Interviewer: One tyrosine stands out at this site, an aromatic ring on a strand, with a lysine and two arginines in a nearby loop. The target is a ribosome-associated heat shock protein from Thermotogota, implicated in recycling the 50S subunit. What are the two chains?
Target sequence: MRLDKFLKTNRIIKRRTVAQEVAKAGLVKKDGRILKPSYEVKPGDILEVSYGRRTLKILVTDDMKYQILEERFRGDEDEESN
Starting binder, 73 residues: GEEPASEEALNALGEKHFAAFRKVFAKHGKKHGKKLMAAGMDHLGRVNEAETLLQIERAAEKLDRSVEKILAQ

The predicted pose of the binder on its target:
Amino acid sequence: MRLDKFLKTNRIIKRRTVAQEVAKAGLVKKDGRILKPSYEVKPGDILEVSYGRRTLKILVTDDMKYQILEERFRGDEDEESN
Amino acid sequence: GEEPASEEALNALGEKHFAAFRKVFAKHGKKHGKKLMAAGMDHLGRVNEAETLLQIERAAEKLDRSVEKILAQ
Repeated sequence: MRLDKFLKTNRIIKRRTVAQEVAKAGLVKKDGRILKPSYEVKPGDILEVSYGRRTLKILVTDDMKYQILEERFRGDEDEESN
Repeated sequence: GEEPASEEALNALGEKHFAAFRKVFAKHGKKHGKKLMAAGMDHLGRVNEAETLLQIERAAEKLDRSVEKILAQ
């Protein structure tokens, strides 16, 4: 399943065109590597998805769904980074 | 009130506004790239939740104001 379709089908990102733009902007990663919208998602993949104020780390499950491993929000606390 | 628009209409209008933003990012991204990217992410979040064309237009207005502030720096 294409990455952009996976994100839309699982309602991680509501609109497929938004999912495409998020991936093209380098905001979807696997092991630090930026994924293209056409990346073929596989069970066992651990993906980091950033869009809006939310960053998710997810595990892709065998039924092509996901489990949230970690979730962060930007801007609510204005975290300073070194 | 504004009624919900079709997915195709929302996508077309959203793409139009984001295409314009991509040109701004290409022109000013070397100096302002981090701030412009953050504004773009916020915009994509707003567009993702939009159900009406008016909501897309309002998101574009917020993006334009953010870009103006960023480029004034």

Designer: The tyrosine is the target's Y51, and the basic loop residues are K14, R15 and R16. A helix beside them carries T17, V18, E21, V22, K24 and A25. The binder lays one long helix across this surface. All of this, shapes and outcomes alike, is computed by a structure prediction model and untested by experiment.

Interviewer: Begin near the end of that helix, where the binder's N48 faces the tyrosine. What does the replacement N48→F do?

Designer: It is predicted to bind much more weakly, so the starting design remains the parent. In the parent, the N48 side chain hydrogen-bonds to the backbone of the target's K14 and R15 and to Y51, and it also rests against K14 and V18. With F48 the model finds no placement it can trust, so there are no new contacts to read. A likely reason is polarity: phenylalanine cannot make the hydrogen bonds that asparagine makes.

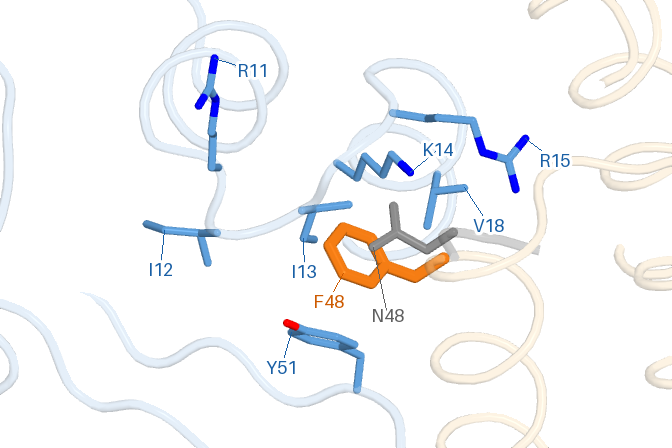
Close-up of the binder replacement N48→F, with the old side chain in gray, the new one in orange and target residues including K14, R15, V18 and Y51 in blue. Here and below, any dashes link polar atoms that lie close in one sampled model; the discussion ignores those that don't recur across predictions.

Interviewer: The next step is M37→F, further back along the helix, near the target's A25 and L27.

Designer: Predicted binding is weaker, and the parent stays. M37 has only a glancing contact with A25, while F37 does reach L27 and lies against it. Elsewhere, though, the binder's M41 loses its contact with S50 and a backbone hydrogen bond with G52, and D42 loses its salt bridge with R53. Perhaps the bulkier ring disturbs its neighbors, so that one new contact costs several old ones.

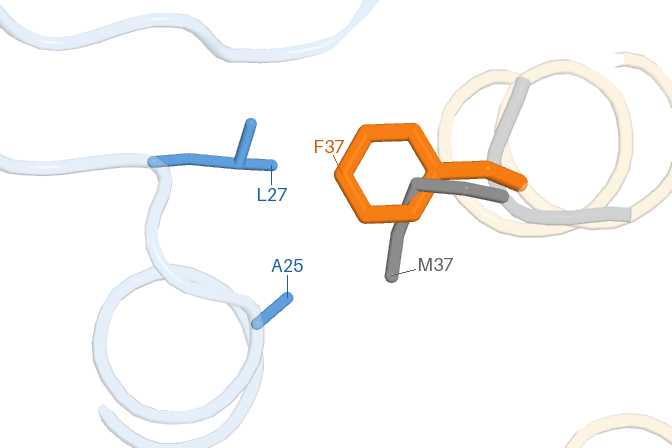
Close-up of the binder replacement M37→F, with the target's A25 and L27.

Interviewer: What about N11→Y, in the early part of the helix, opposite the target's T17?

Designer: This one is also predicted to bind more weakly than the parent, which is kept. N11 both touches T17 and hydrogen-bonds to it. Y11 still touches T17, but the hydrogen bond is gone. That loss is the plainest explanation the contacts offer, and tyrosine's extra size seems to bring nothing in return.

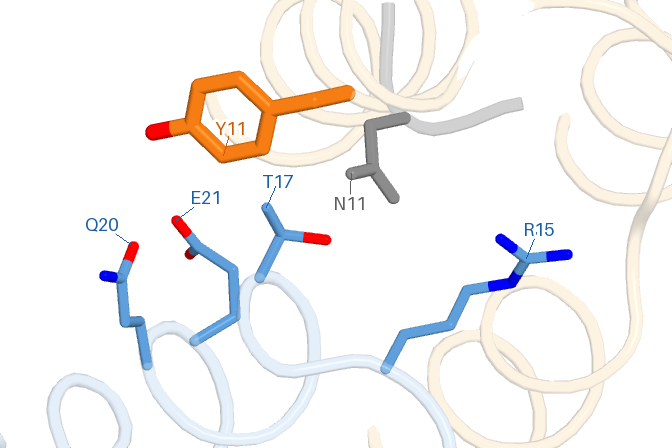
Close-up of the binder replacement N11→Y, with the target's R15, T17, Q20 and E21.

Interviewer: One helical turn on is E15, close to the target's E21. The replacement is E15→M.

Designer: Little changes in predicted binding, and the parent is retained. E15 places a negative charge near another negative charge. M15 removes that clash and rests against E21 instead, but N48 loses its hydrogen bond to Y51. The gain and the loss may roughly cancel.

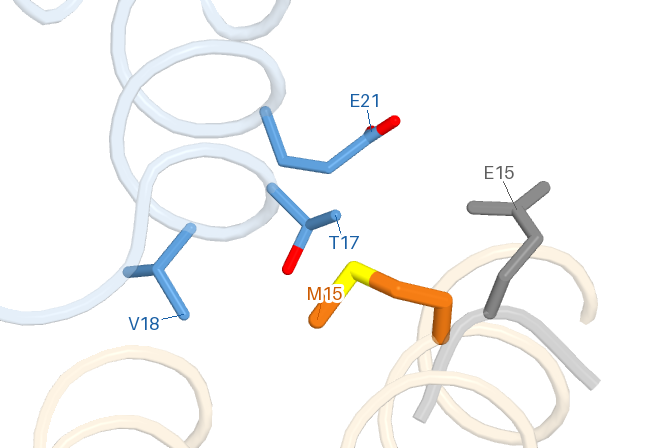
Close-up of the binder replacement E15→M, with the target's T17, V18 and E21.

Interviewer: And E49→K, at the far end of the helix, beside N48?

Designer: Predicted binding is about level with the parent, which carries on unchanged. E49 only grazes K14 and Y51, and K49 only grazes K14. Reversing the charge probably matters little because neither side chain engages the target firmly.

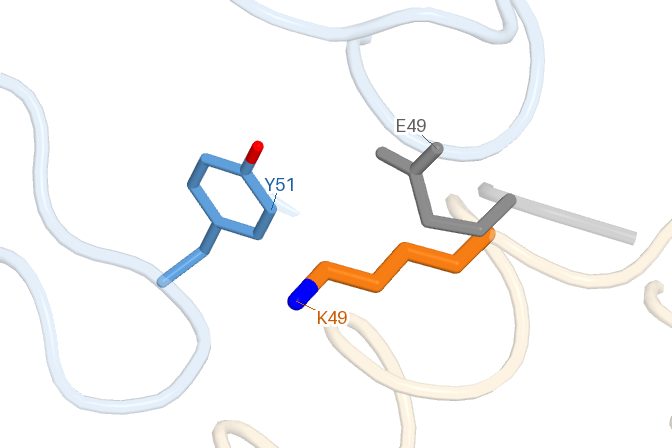
Close-up of the binder replacement E49→K, with the target's Y51.

Interviewer: D42 lies towards the end of the helix, facing two target arginines, R53 and R74. The replacement is D42→A.

Designer: That step is predicted to weaken binding, so D42 stays in the parent. The aspartate forms salt bridges with both arginines and lies against R53. Alanine has no charge and little reach, and A42 has only a slight contact with G52. Losing a negative charge opposite two positive ones fits the result.

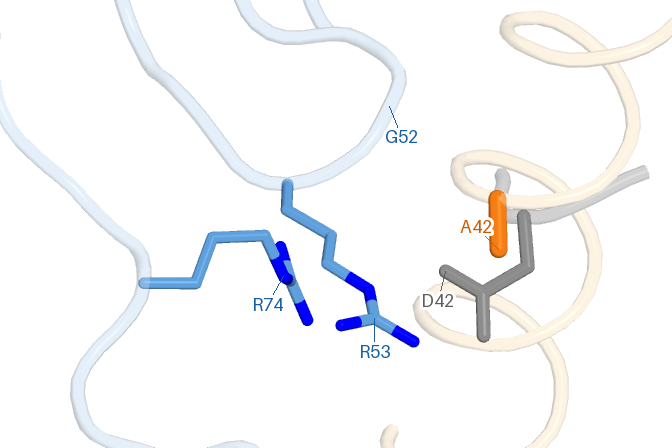
Close-up of the binder replacement D42→A, with the target's G52, R53 and R74.

Interviewer: Now the middle of the helix, where R22 sits between the target's E21 and K24. What follows from R22→Y?

Designer: No real difference in predicted binding, and the parent is unchanged. R22 has a salt bridge with E21 but also sits near K24, which carries the same charge. Y22 gives up both and only brushes K24 and A25, while the binder's E51 loses its salt bridge with K14. One possible reason for the small effect is that attraction to E21 and repulsion from K24 partly offset each other in the parent.

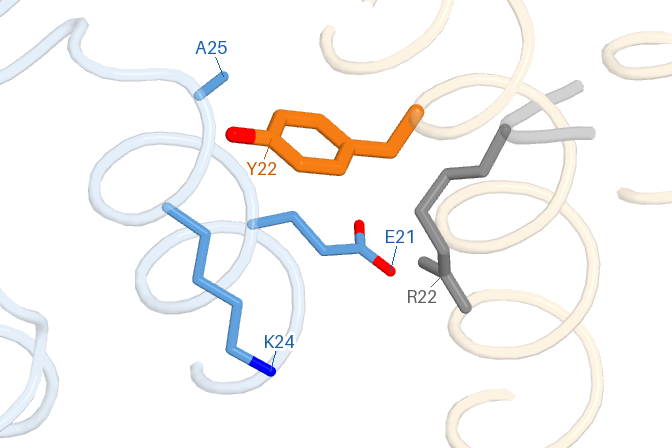
Close-up of the binder replacement R22→Y, with the target's E21, K24 and A25.

Interviewer: Back at the position facing the tyrosine, the step is N48→I.

Designer: Predicted binding is much weaker, and N48 is kept. As with F48, the model does not settle on a reliable placement, so what I48 would touch is unknown. Isoleucine is greasy and has no group to hydrogen-bond with the backbone of K14 and R15, which probably counts against it.

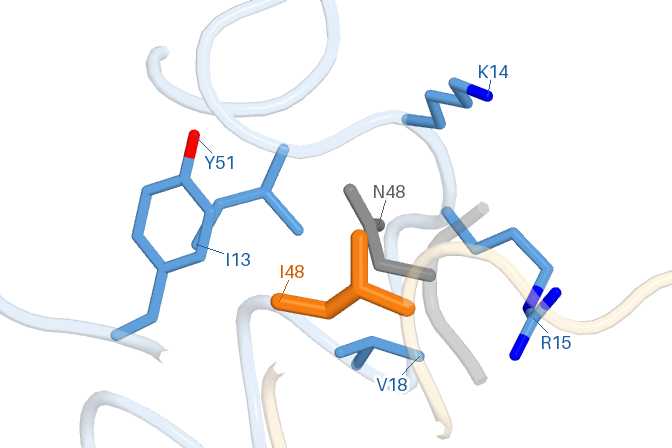
Close-up of the binder replacement N48→I, with the target's I13, K14, R15, V18 and Y51.

Interviewer: At the middle position, consider R22→V.

Designer: The prediction barely moves, and the parent remains in place. V22 keeps no lasting contact with the target, so the salt bridge to E21 disappears along with the crowding of charge at K24. The same offsetting of attraction and repulsion would account for this.

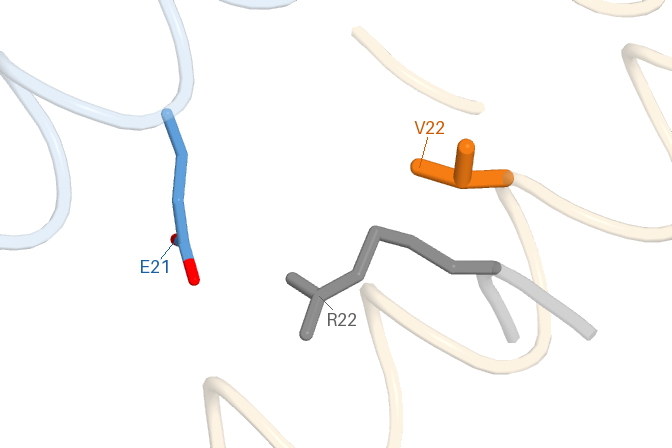
Close-up of the binder replacement R22→V, with the target's E21.

Interviewer: L44 is one turn before N48 and lies on the target helix, against E21 and V22. The replacement is L44→K.

Designer: It is predicted to bind far more weakly, so the parent keeps its leucine. No dependable arrangement emerges for K44, and its contacts cannot be described. The likely problem is polarity: a charged lysine is a poor substitute for an oily side chain lying against V22.

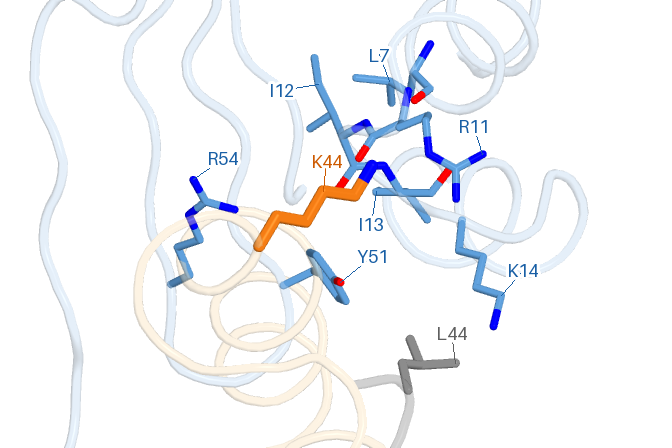
Close-up of the binder replacement L44→K, with the variant laid onto the earlier design's pose and target residues including K14, Y51 and R54 drawn.

Interviewer: And at the same position, L44→G?

Designer: Again the predicted loss is large, and the parent does not change. The model gives no trustworthy pose here either. Glycine has no side chain to cover V22 and E21, so the missing bulk is a reasonable explanation.

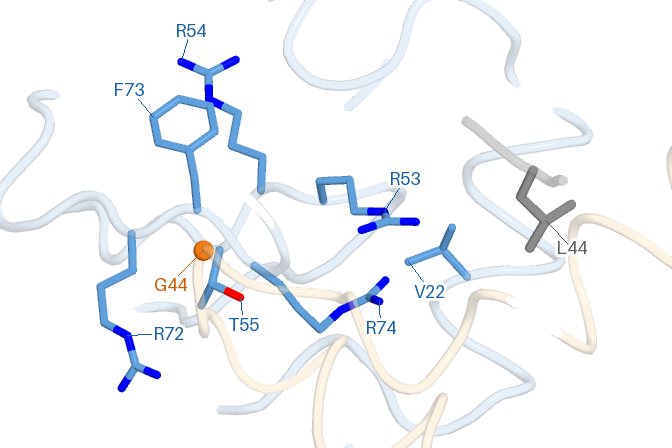
Close-up of the binder replacement L44→G, with the variant laid onto the earlier design's pose and target residues including V22, R53 and R74 drawn.

Interviewer: A38 is on the helix near the target's R74. What happens with A38→I?

Designer: Predicted binding is stronger, and the design with I38 becomes the new parent. A38 hardly meets R74, whereas I38 lies against it. The binder's E15 and F18 also gain contact with T17, F18 reaches V18, and E15 no longer crowds E21. D42 does lose its salt bridge with R53. The larger side chain probably helps by covering more of R74.

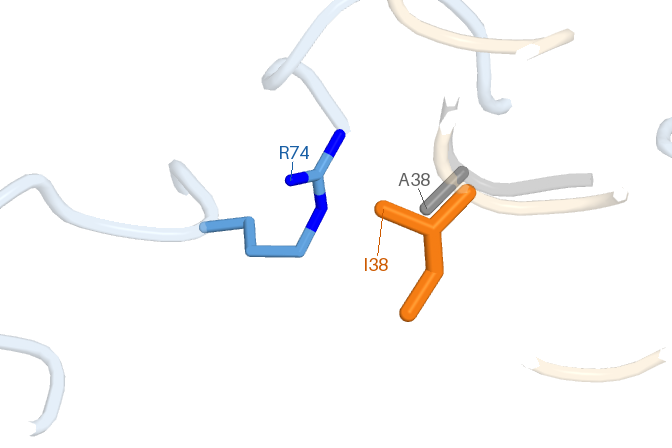
Close-up of the binder replacement A38→I, with the target's R74.

Interviewer: From that new parent, take N48→D, which is close to asparagine in size but negatively charged.

Designer: It is predicted to bind more weakly, and the I38 parent stands. Locally this is puzzling: D48 still hydrogen-bonds to the backbone of K14 and R15, and it adds a hydrogen bond to Y51 and contact with I13. Further away, E15 and F18 lose their contacts with T17, and F18 its contact with V18. Those losses accompany the weaker prediction, but the contacts at position 48 do not explain it.

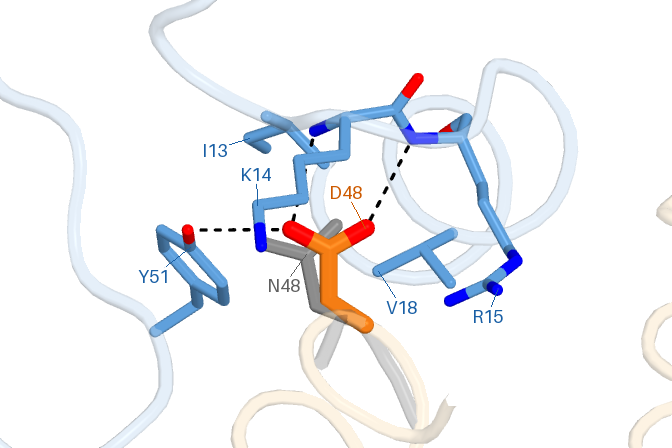
Close-up of the binder replacement N48→D, with the target's I13, K14, R15, V18 and Y51.

Interviewer: Next to consider is G40→R, on the helix between I38 and D42.

Designer: This step is predicted to bind more tightly, and R40 joins I38 in the parent. G40 has no lasting contact with the target. R40 forms a salt bridge with E21 and lies against A25. Placing a positive charge by the acidic E21 is the simplest reading of the gain.

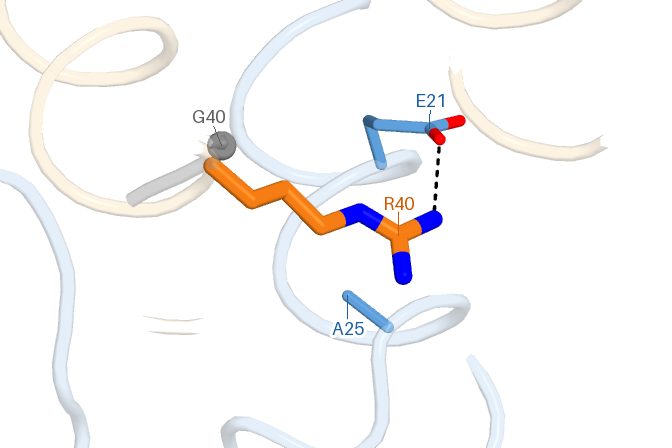
Close-up of the binder replacement G40→R, with the target's E21 and A25.

Interviewer: With both changes in place, what does I38→M do?

Designer: Predicted binding stays about the same, so I38 is kept. In this parent I38 only skims R74, while M38 rests against it more fully. The extra contact brings no clear benefit; perhaps two oily side chains of similar size simply serve equally well here.

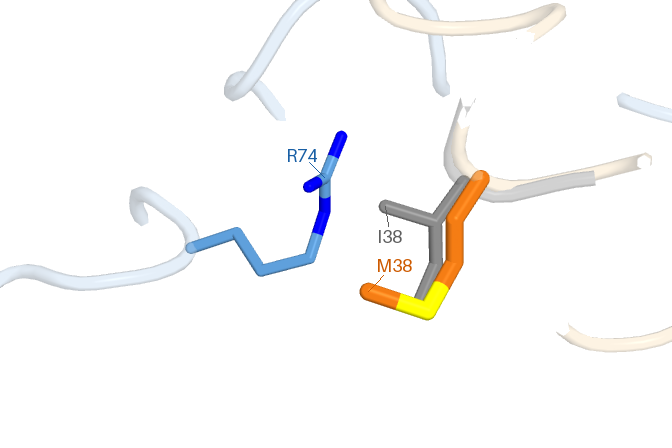
Close-up of the binder replacement I38→M, with the target's R74.

Interviewer: One more at the position facing the tyrosine: N48→W.

Designer: Predicted binding is much weaker, and the parent holds. W48 lies against I13, K14 and Y51, and its own backbone hydrogen-bonds to R15. What goes missing is the side chain's hydrogen bonding to the backbone of K14 and R15, along with L44's contact with V18. The large ring probably cannot stand in for the small, polar asparagine.

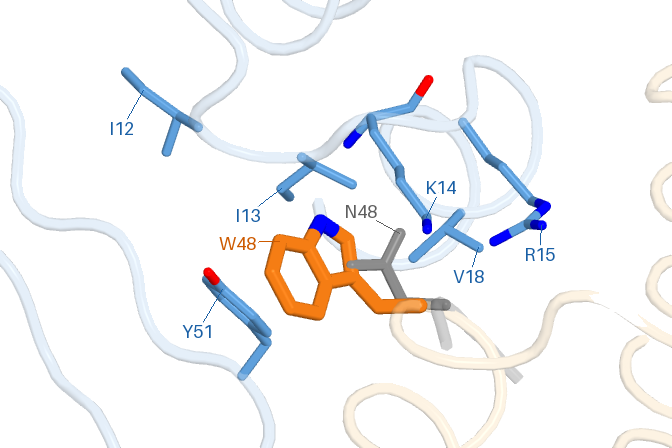
Close-up of the binder replacement N48→W, with the target's I12, I13, K14, R15, V18 and Y51.

Interviewer: Which design stands at the end?

Designer: The parent carrying A38→I and G40→R, predicted to bind far more tightly than the starting design.
Final binder: GEEPASEEALNALGEKHFAAFRKVFAKHGKKHGKKLMIARMDHLGRVNEAETLLQIERAAEKLDRSVEKILAQ

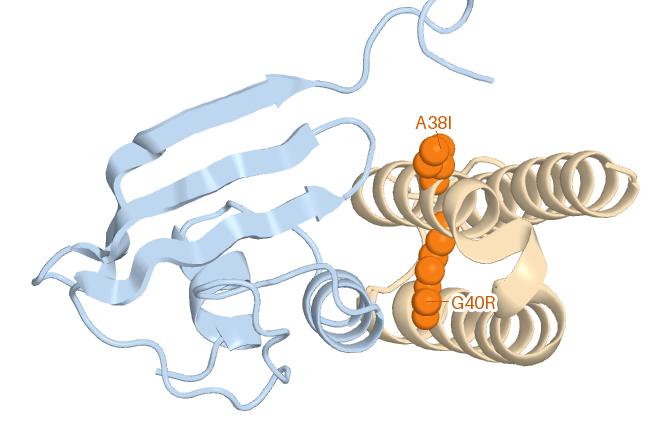
The whole final complex, with the target in pale blue, the binder in pale orange and the side chains that differ from the start as orange spheres.

Interviewer: What, then, does this target want from a binder?

Designer: The predictions favor a helix that matches the surface piece by piece. Opposite K14, R15 and Y51, position 48 favors asparagine: F, I and W are all predicted to be much weaker, and D is weaker too despite keeping the hydrogen bonds. Position 44 calls for an oily side chain against V18, E21 and V22, since both lysine and glycine cost a great deal.

Charge matters at the edges. An acid at 42 suits R74, and in the starting design R53 as well; alanine there is weaker. An arginine at 40 suits E21 and A25, although only glycine was compared with it. At 38, isoleucine improves on alanine, and methionine does about as well as isoleucine.

Two positions favor what they already have: N11, which hydrogen-bonds to T17, over tyrosine, and M37, near L27, over phenylalanine. Positions 15, 22 and 49 look tolerant of the few changes tried, though only in the starting design, before I38 and R40 were present.

So avoid large or oily side chains at 48, charge or empty space at 44, and the loss of the acid at 42. And check the neighbors: with M37→F, a new contact comes with losses elsewhere, and the prediction is worse.